The target was a sigma factor-like helix-turn-helix DNA-binding protein from the Bacillus subtilis group.

Target sequence: MEVLIDIHKAIELAGLTDRQRQAIELVYFGELTQAEAGKRMSITQQGVVAHLNAAADSLAEIYYYWASHGEGYAIRGTN

Starting nanobody, numbered sequentially: QVQLQESGGGLVQPGGSLRLSCAASGSISILNPMGWYRQVPGKERELVATITNSGSTRFADSARGRFTISRGNAKNTVYLQMNNLKPEDTAVYYCWSQDLLRFGGGTWGQGTQVTVSS

Modelled complex:
């Protein structure tokens, strides 16, 4: 049985900024290009990439412990 | 979607070096960090080194200063250079990639054995 994917929980646990969340939503859920997302966000394409990179760095921290212990439960939700 | 192919493991004497390679097939995006974990039988799999798209790295304390992680120019290949190997580095080394938008959806290679023994 697969663990239910809960992207909103991962975003919350990682402590992403509103701009980082918006970049993910526009590019990966809205399927906009990075340039199009930049126009929507009133920033450059490079700014979108910077937000995505920062979000990726923060989100990755959630998975390090889980990967070691076989389940995502070991990441305490408040951290 | 992403498949990982590892190479470079083997038997080496203490103090020796090995270079592990992992090639990803499929799309690699900003939200797909890559790295290496290792597992000794009977123990939990442990982080060795990871690298994000931005180039941010993380190392286990046991690897810091001895191991280096890098990505190839196209960012779909990751390398682990292991120097000054010790018997306690003996383990199965797994390449890892995670789609950060899929909770619990990480991808693992088949594992490559590294044995450090005199």
């Amino acid at each position: 049985m697969e663990v239910l994917i809960d992207i909103h929980k991962a975003i919350e646990l990682a402590g992403l900024t509103d701009r980082q969340r918006q970049a993910i939503e526009l590019v990966y859920f809205g399927e906009l290009t990075q340039a199009e997302a930049g126009k929507r966000m009133s920033i450059t394409q490079q700014g979108v990439v910077a937000h995505l990179n920062a979000a990726a760095d923060s989100l990755a921290e959630i998975y390090y412990y889980w990967a070691s212990h076989g389940e995502g439960y070991a990441i305490r939700g408040t951290n | 979607q992403v498949q990982l192919q590892e190479s470079g493991g083997g038997l080496v004497q203490p103090g020796g070096s090995l270079r592990l390679s992992c090639a990803a097939s499929g799309s690699i995006s900003i939200l797909n960090p890559m790295g290496w974990y290792r597992q000794v039988p009977g123990k939990e799999r442990e982080l060795v080194a990871t690298i994000t798209n931005s180039g941010s790295t993380r190392f286990a304390d046991s690897a810091r200063g001895r191991f280096t992680i890098s990505r190839g120019n196209a960012k779909n290949t990751v390398y682990l250079q292991m120097n000054n190997l010790k018997p306690e580095d003996t383990a199965v080394y797994y390449c890892w990639s995670q789609d950060l938008l899929r909770f619990g959806g990480g991808t693992w290679g088949q594992g490559t054995q590294v044995t450090v023994s005199s």

All structures and binding effects described here were predicted by computation, not measured in the laboratory.

Design 1, carrying p.Ser29Arg and p.Pro33Ser in CDR1, tied in predicted binding with the starting nanobody, which remained the working design. Arg29 kept the packing against target Tyr28 and added a hydrogen bond to it, while Ser33 exchanged proline's packing on target Ala60 for a hydrogen bond to Tyr64. The new polar contacts apparently offered no net benefit.

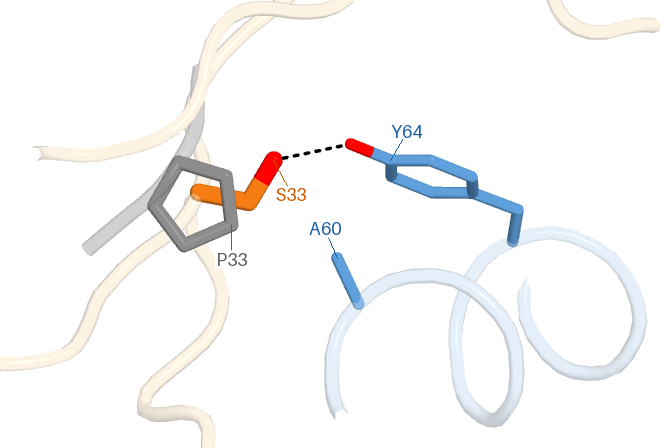
The p.Pro33Ser mutation beside target Ala60 and Tyr64, with the old side chain gray, the new one orange and target residues blue. In every panel, a dashed line is a polar contact in that particular model; a bond that most other predictions lack is treated as absent in the text.

Design 2 tested p.Asn53His and p.Leu100Val; modelled binding held steady, and neither was kept. His53 lost the hydrogen bond to the target's own Asn53. Leu100, in CDR3, had covered target Ala56, Leu59, Ala60 and Tyr63, whereas the shorter valine reached only Tyr63. New contacts elsewhere, including binder Trp96 against target Tyr63, may have compensated.

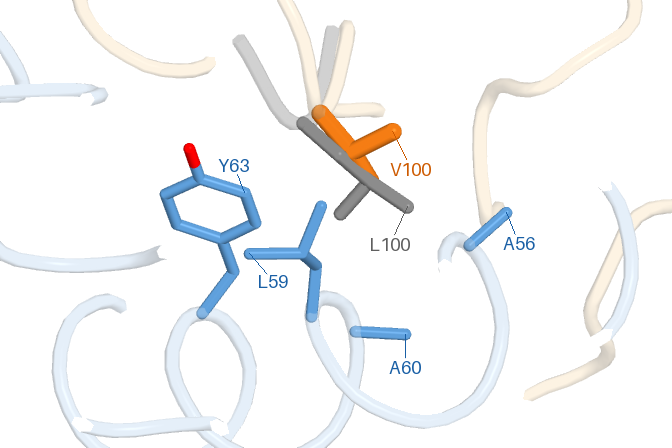
The p.Leu100Val mutation with target Ala56, Leu59, Ala60 and Tyr63.

For design 3, with p.Gln98Ile and p.Phe103Gly in CDR3, the prediction was worse than for the working design, and both were discarded. Gln98 had rested on target Tyr63, and Phe103 had grazed Ile5 and Asp6. The variant could not be placed reliably, so contacts offered no explanation.

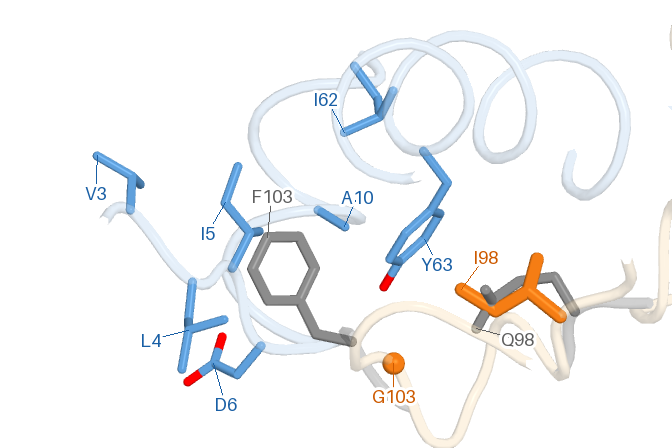
The p.Phe103Gly and p.Gln98Ile mutations near target Ile5, Asp6 and Tyr63.

Introduced alone in design 4, p.Ile30Tyr preserved predicted binding and was not retained. Ile30 had packed against target Leu52 and Asn53, but tyrosine found no stable partner, suggesting that this CDR1 contact was dispensable.

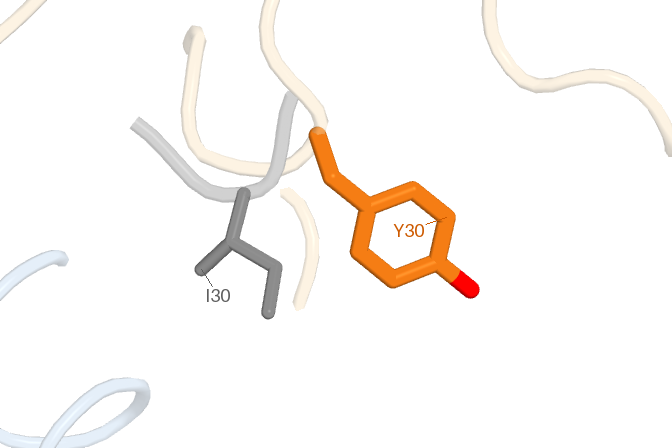
The p.Ile30Tyr mutation, with the old binder laid onto the new pose and no target residue near enough to draw.

Design 5 set p.Leu31Phe, p.Asn53Phe and p.Phe103Pro against the working design, and the predicted advantage went to the variant. Leu31 had contacted target Tyr28 and Ala56; the larger phenylalanine also reached Ile24, Leu52, Ala55 and Leu59. Phe53 gave up the hydrogen bond to target Asn53, and Pro103 settled against Ile5. Better filling of the hydrophobic patch by Phe31 was a plausible cause, although no mutation was isolated. This became the working design.

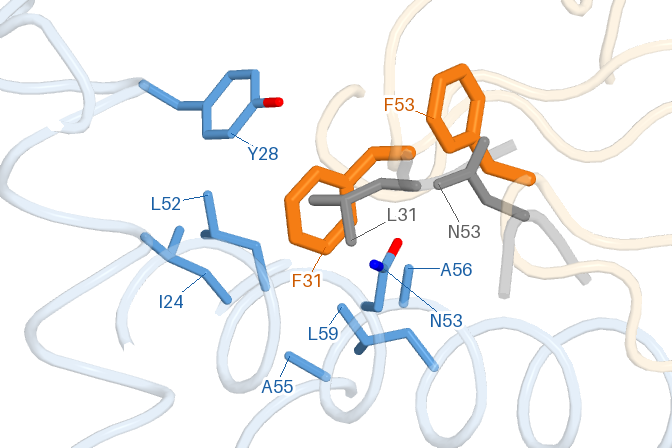
The p.Leu31Phe and p.Asn53Phe mutations with target Ile24, Tyr28, Leu52, Asn53, Ala55, Ala56 and Leu59.

Design 6 tested p.Phe31Thr, p.Arg102Asn and p.Gly104Glu; modelled binding fell sharply, and all were dropped. No dependable pose emerged. Binder Arg102 and Gly104 had made no lasting target contact, so replacing the Phe31 ring with a small polar side chain was the likeliest cause, though altered CDR3 shape or charge could have contributed.

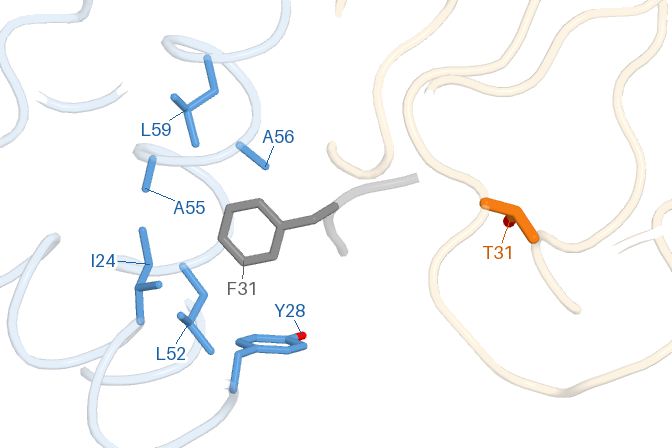
The p.Phe31Thr mutation, laid onto the earlier design's pose, with target Ile24, Tyr28, Leu52 and Leu59.

For design 7, with p.Ser56Arg and p.Gln98Val, the prediction was better, and it became the working design. Ser56, in CDR2, had only brushed target Asp57. Arginine lay along Asp57 and Glu61 and formed a salt bridge with the latter, its long, positive side chain suiting this acidic stretch of helix. Val98 kept glutamine's packing on target Tyr63, which binder Trp96 joined, while Leu100 lost its backbone hydrogen bond there. Either mutation could have contributed.

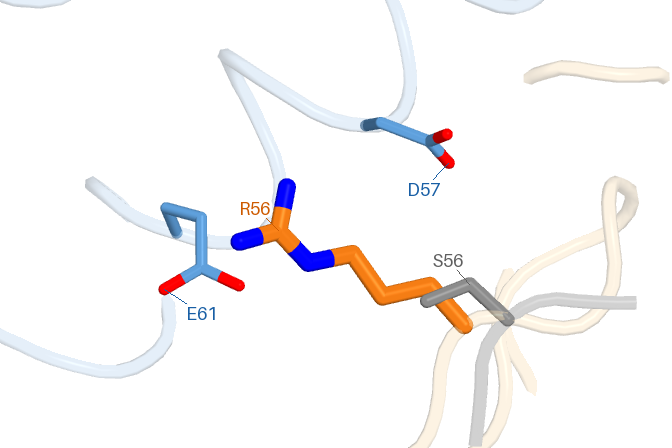
The p.Ser56Arg mutation with target Asp57 and Glu61.

Introduced in design 8, p.Gly105Glu left predicted binding about the same and was not adopted. Glycine had lain at the edge of target Tyr63, and glutamate merely skimmed Tyr73 and Gly77, consistent with a peripheral CDR3 position. An additional salt bridge from binder Arg56 to target Asp57 brought no evident gain.

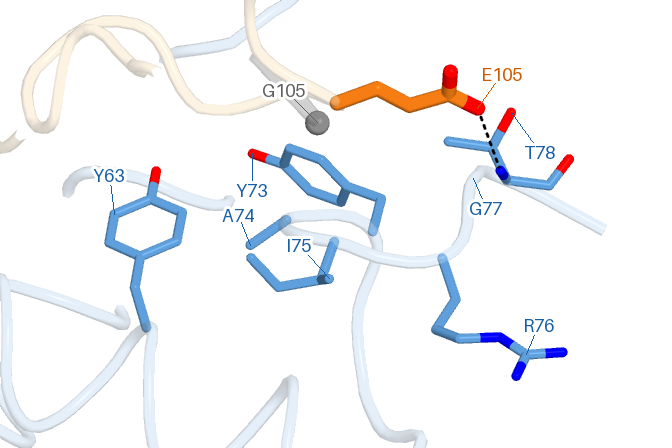
The p.Gly105Glu mutation with target Tyr63, Tyr73 and Gly77.

Design 9 compared p.Leu100Pro with the working design, which held a large predicted advantage and was kept. Leucine had spanned target Ala56, Leu59, Ala60 and Tyr63; the proline variant had no reliable pose. Because valine had been tolerated in design 2, proline's constraint on the CDR3 backbone probably mattered beyond its shorter reach.

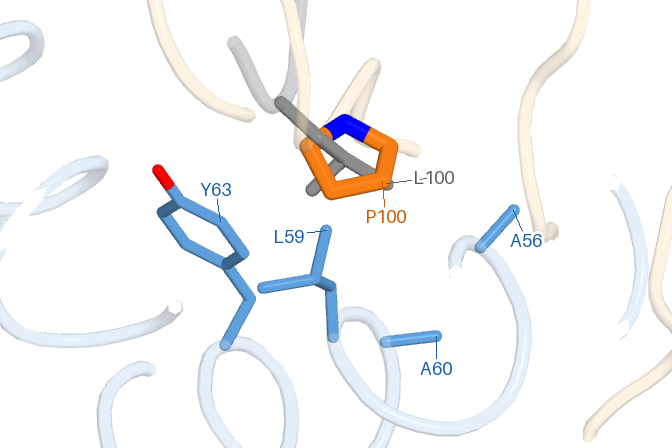
The p.Leu100Pro mutation with target Ala56, Leu59, Ala60 and Tyr63.

Design 10 tested p.Ile30Leu, p.Phe31Val and p.Leu100Met; modelled binding dropped steeply, and none was kept. Leu30 lost hold of target Leu52 and Asn53, Val31 touched only Tyr28 in place of phenylalanine's broad patch, and Met100 retained leucine's partners except Ala60. The pose shifted, and binder Arg58 no longer packed on target Tyr64. The changes were conservative in polarity, so poorer fit, perhaps chiefly at position 31, seemed responsible.

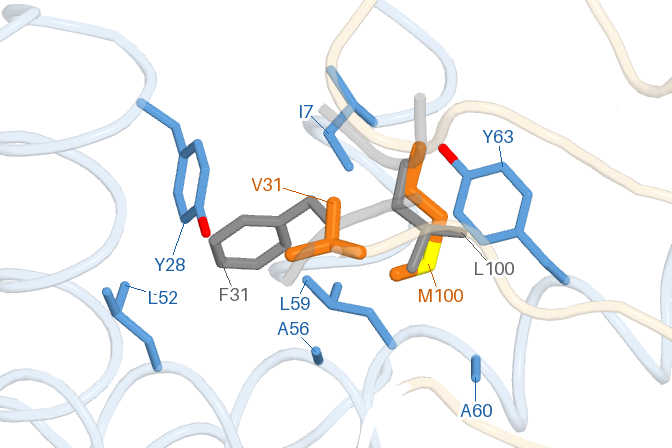
The p.Leu100Met and p.Phe31Val mutations with target Tyr28, Ala56, Leu59, Ala60 and Tyr63.

For design 11, with p.Phe31Tyr, p.Arg56Lys and p.Asp99Ser, the prediction was far worse, and the working design stood. No trustworthy pose was obtained. Tyrosine may have pushed a hydroxyl into the nonpolar patch, lysine may have matched target Glu61 less well, and serine may have lost the hydrogen bond from binder Asp99 to target Tyr28. These possibilities could not be separated.

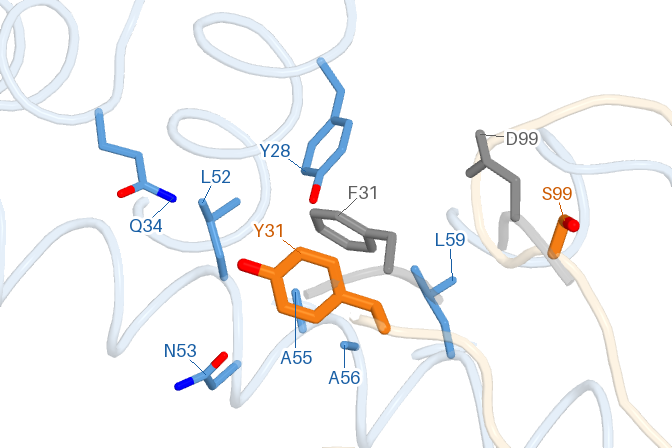
The p.Phe31Tyr and p.Asp99Ser mutations with target Tyr28, Leu52, Ala55, Ala56 and Leu59.

Introduced together in design 12, p.Ile30Met, p.Arg56His and p.Arg58Phe greatly weakened predicted binding and were discarded. Met30 kept target Leu52 and traded Asn53 for Val49. His56 still packed on target Asp57, and Phe58 on Glu61 and Tyr64, but both salt bridges to Glu61 vanished. With much of the packing preserved, lost positive charge in CDR2 was the most likely explanation.

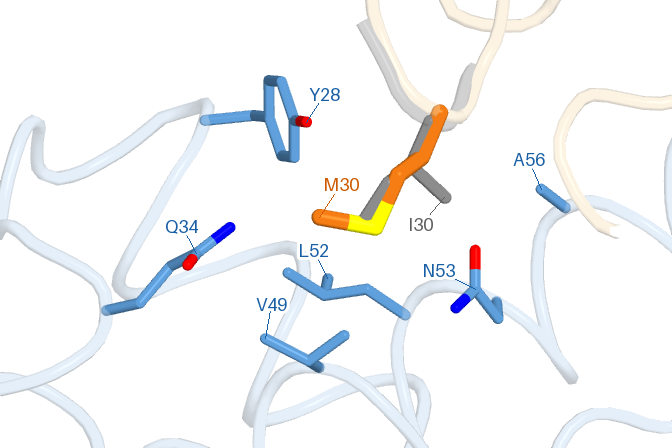
The p.Ile30Met mutation with target Val49, Leu52 and Asn53.

Design 13 set p.Arg56Pro and p.Leu100His against the working design, which kept its place by a wide predicted margin. The variant could not be positioned with confidence. Proline removed the charge facing target Glu61, and histidine put a polar ring where leucine had met Ala56, Leu59 and Ala60; either might have sufficed.

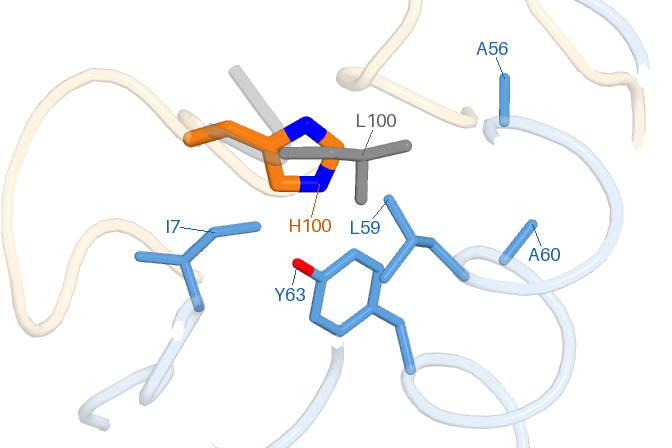
The p.Leu100His mutation with target Ala56, Leu59, Ala60 and Tyr63.

Design 14 tested p.Pro33Leu alone; modelled binding rose, and it became the working design. Pro33 by then had no consistent target contact, whereas leucine packed on target Ala60 and Tyr63. Binder Phe59 also gained a backbone hydrogen bond to target Tyr64. The longer nonpolar side chain probably filled a gap that neither proline nor the serine of design 1 could.

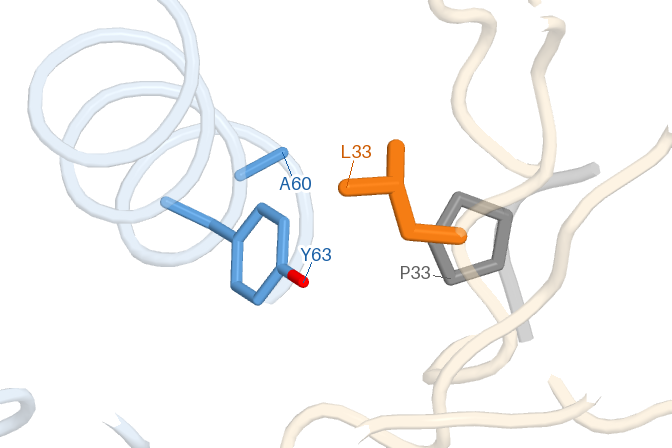
The p.Pro33Leu mutation with target Ala60 and Tyr63.

For design 15, with p.Phe31Val and p.Gly104Leu, the prediction was much worse, and both were dropped. Val31 retained target Tyr28 and Ala56 but lost Ile24, Leu52, Ala55 and Leu59. Leu104, like glycine, only grazed target Val3. As in design 10, the result pointed to an underfilled hydrophobic patch, although valine was never tested alone.

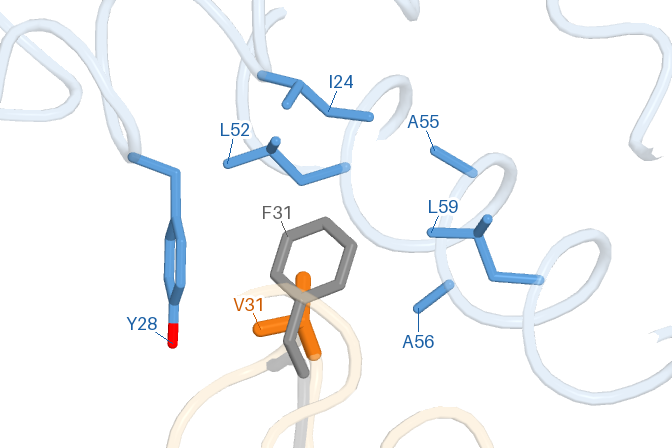
The p.Phe31Val mutation with target Ile24, Tyr28, Leu52, Ala55, Ala56 and Leu59.

Introduced in design 16, p.Phe59Gln and p.Pro103Leu preserved predicted binding and were not carried forward. Gln59 kept the hydrogen bond to target Tyr64, as expected for a bond made by the backbone. Leu103 packed on target Asp6, where proline had lightly touched Ile5 and Ile7, without apparent benefit.

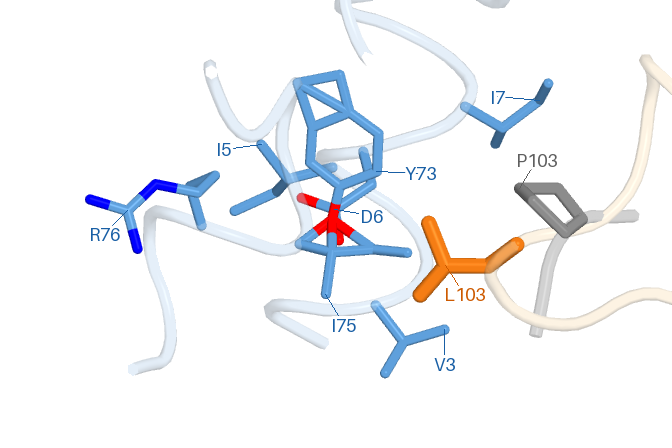
The p.Pro103Leu mutation with target Ile5, Asp6 and Ile7.

Design 14 was the best overall, combining p.Leu31Phe, p.Pro33Leu, p.Asn53Phe, p.Ser56Arg, p.Gln98Val and p.Phe103Pro. It was predicted to bind far better than the starting nanobody, with moderate confidence in the modelled interface.

Final sequence: QVQLQESGGGLVQPGGSLRLSCAASGSISIFNLMGWYRQVPGKERELVATITFSGRTRFADSARGRFTISRGNAKNTVYLQMNNLKPEDTAVYYCWSVDLLRPGGGTWGQGTQVTVSS

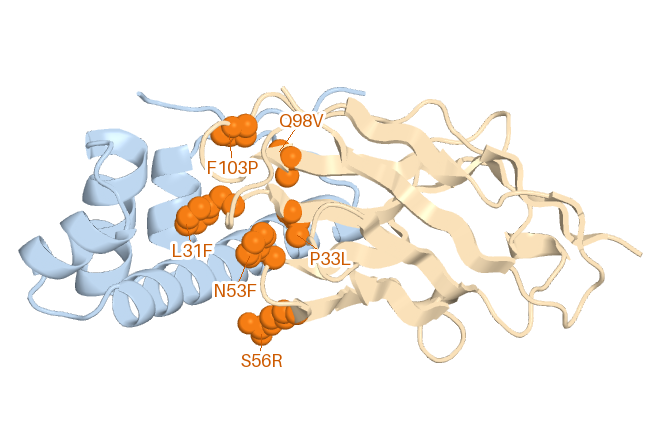
The whole final complex, with the target pale blue, the binder pale orange and side chains differing from the start as orange spheres.

The predictions favored a binder that covered the target's hydrophobic surface and met its neighboring acidic residues with positive charge. The nonpolar side called for phenylalanine at binder position 31, against target Ile24, Tyr28, Leu52, Ala55, Ala56 and Leu59, and leucine at 33, against Ala60 and Tyr63, the only gain traced to a single mutation. Binder Leu100 covered target Ala56, Leu59 and Ala60, Leu101 met Ile24 and Tyr28, and Trp96 and Val98 lay on Tyr63. On the acidic side, arginines at binder positions 56 and 58 paired with target Glu61, while Thr52 and Ser54 hydrogen-bonded to Asp57. Binder positions 30, 59, 103 and 105 tolerated some substitutions without gain. The predictions argued against proline at 100 and, from combined mutations only, against small or hydroxyl-bearing residues at 31, histidine at 100 and replacement of the CDR2 arginines.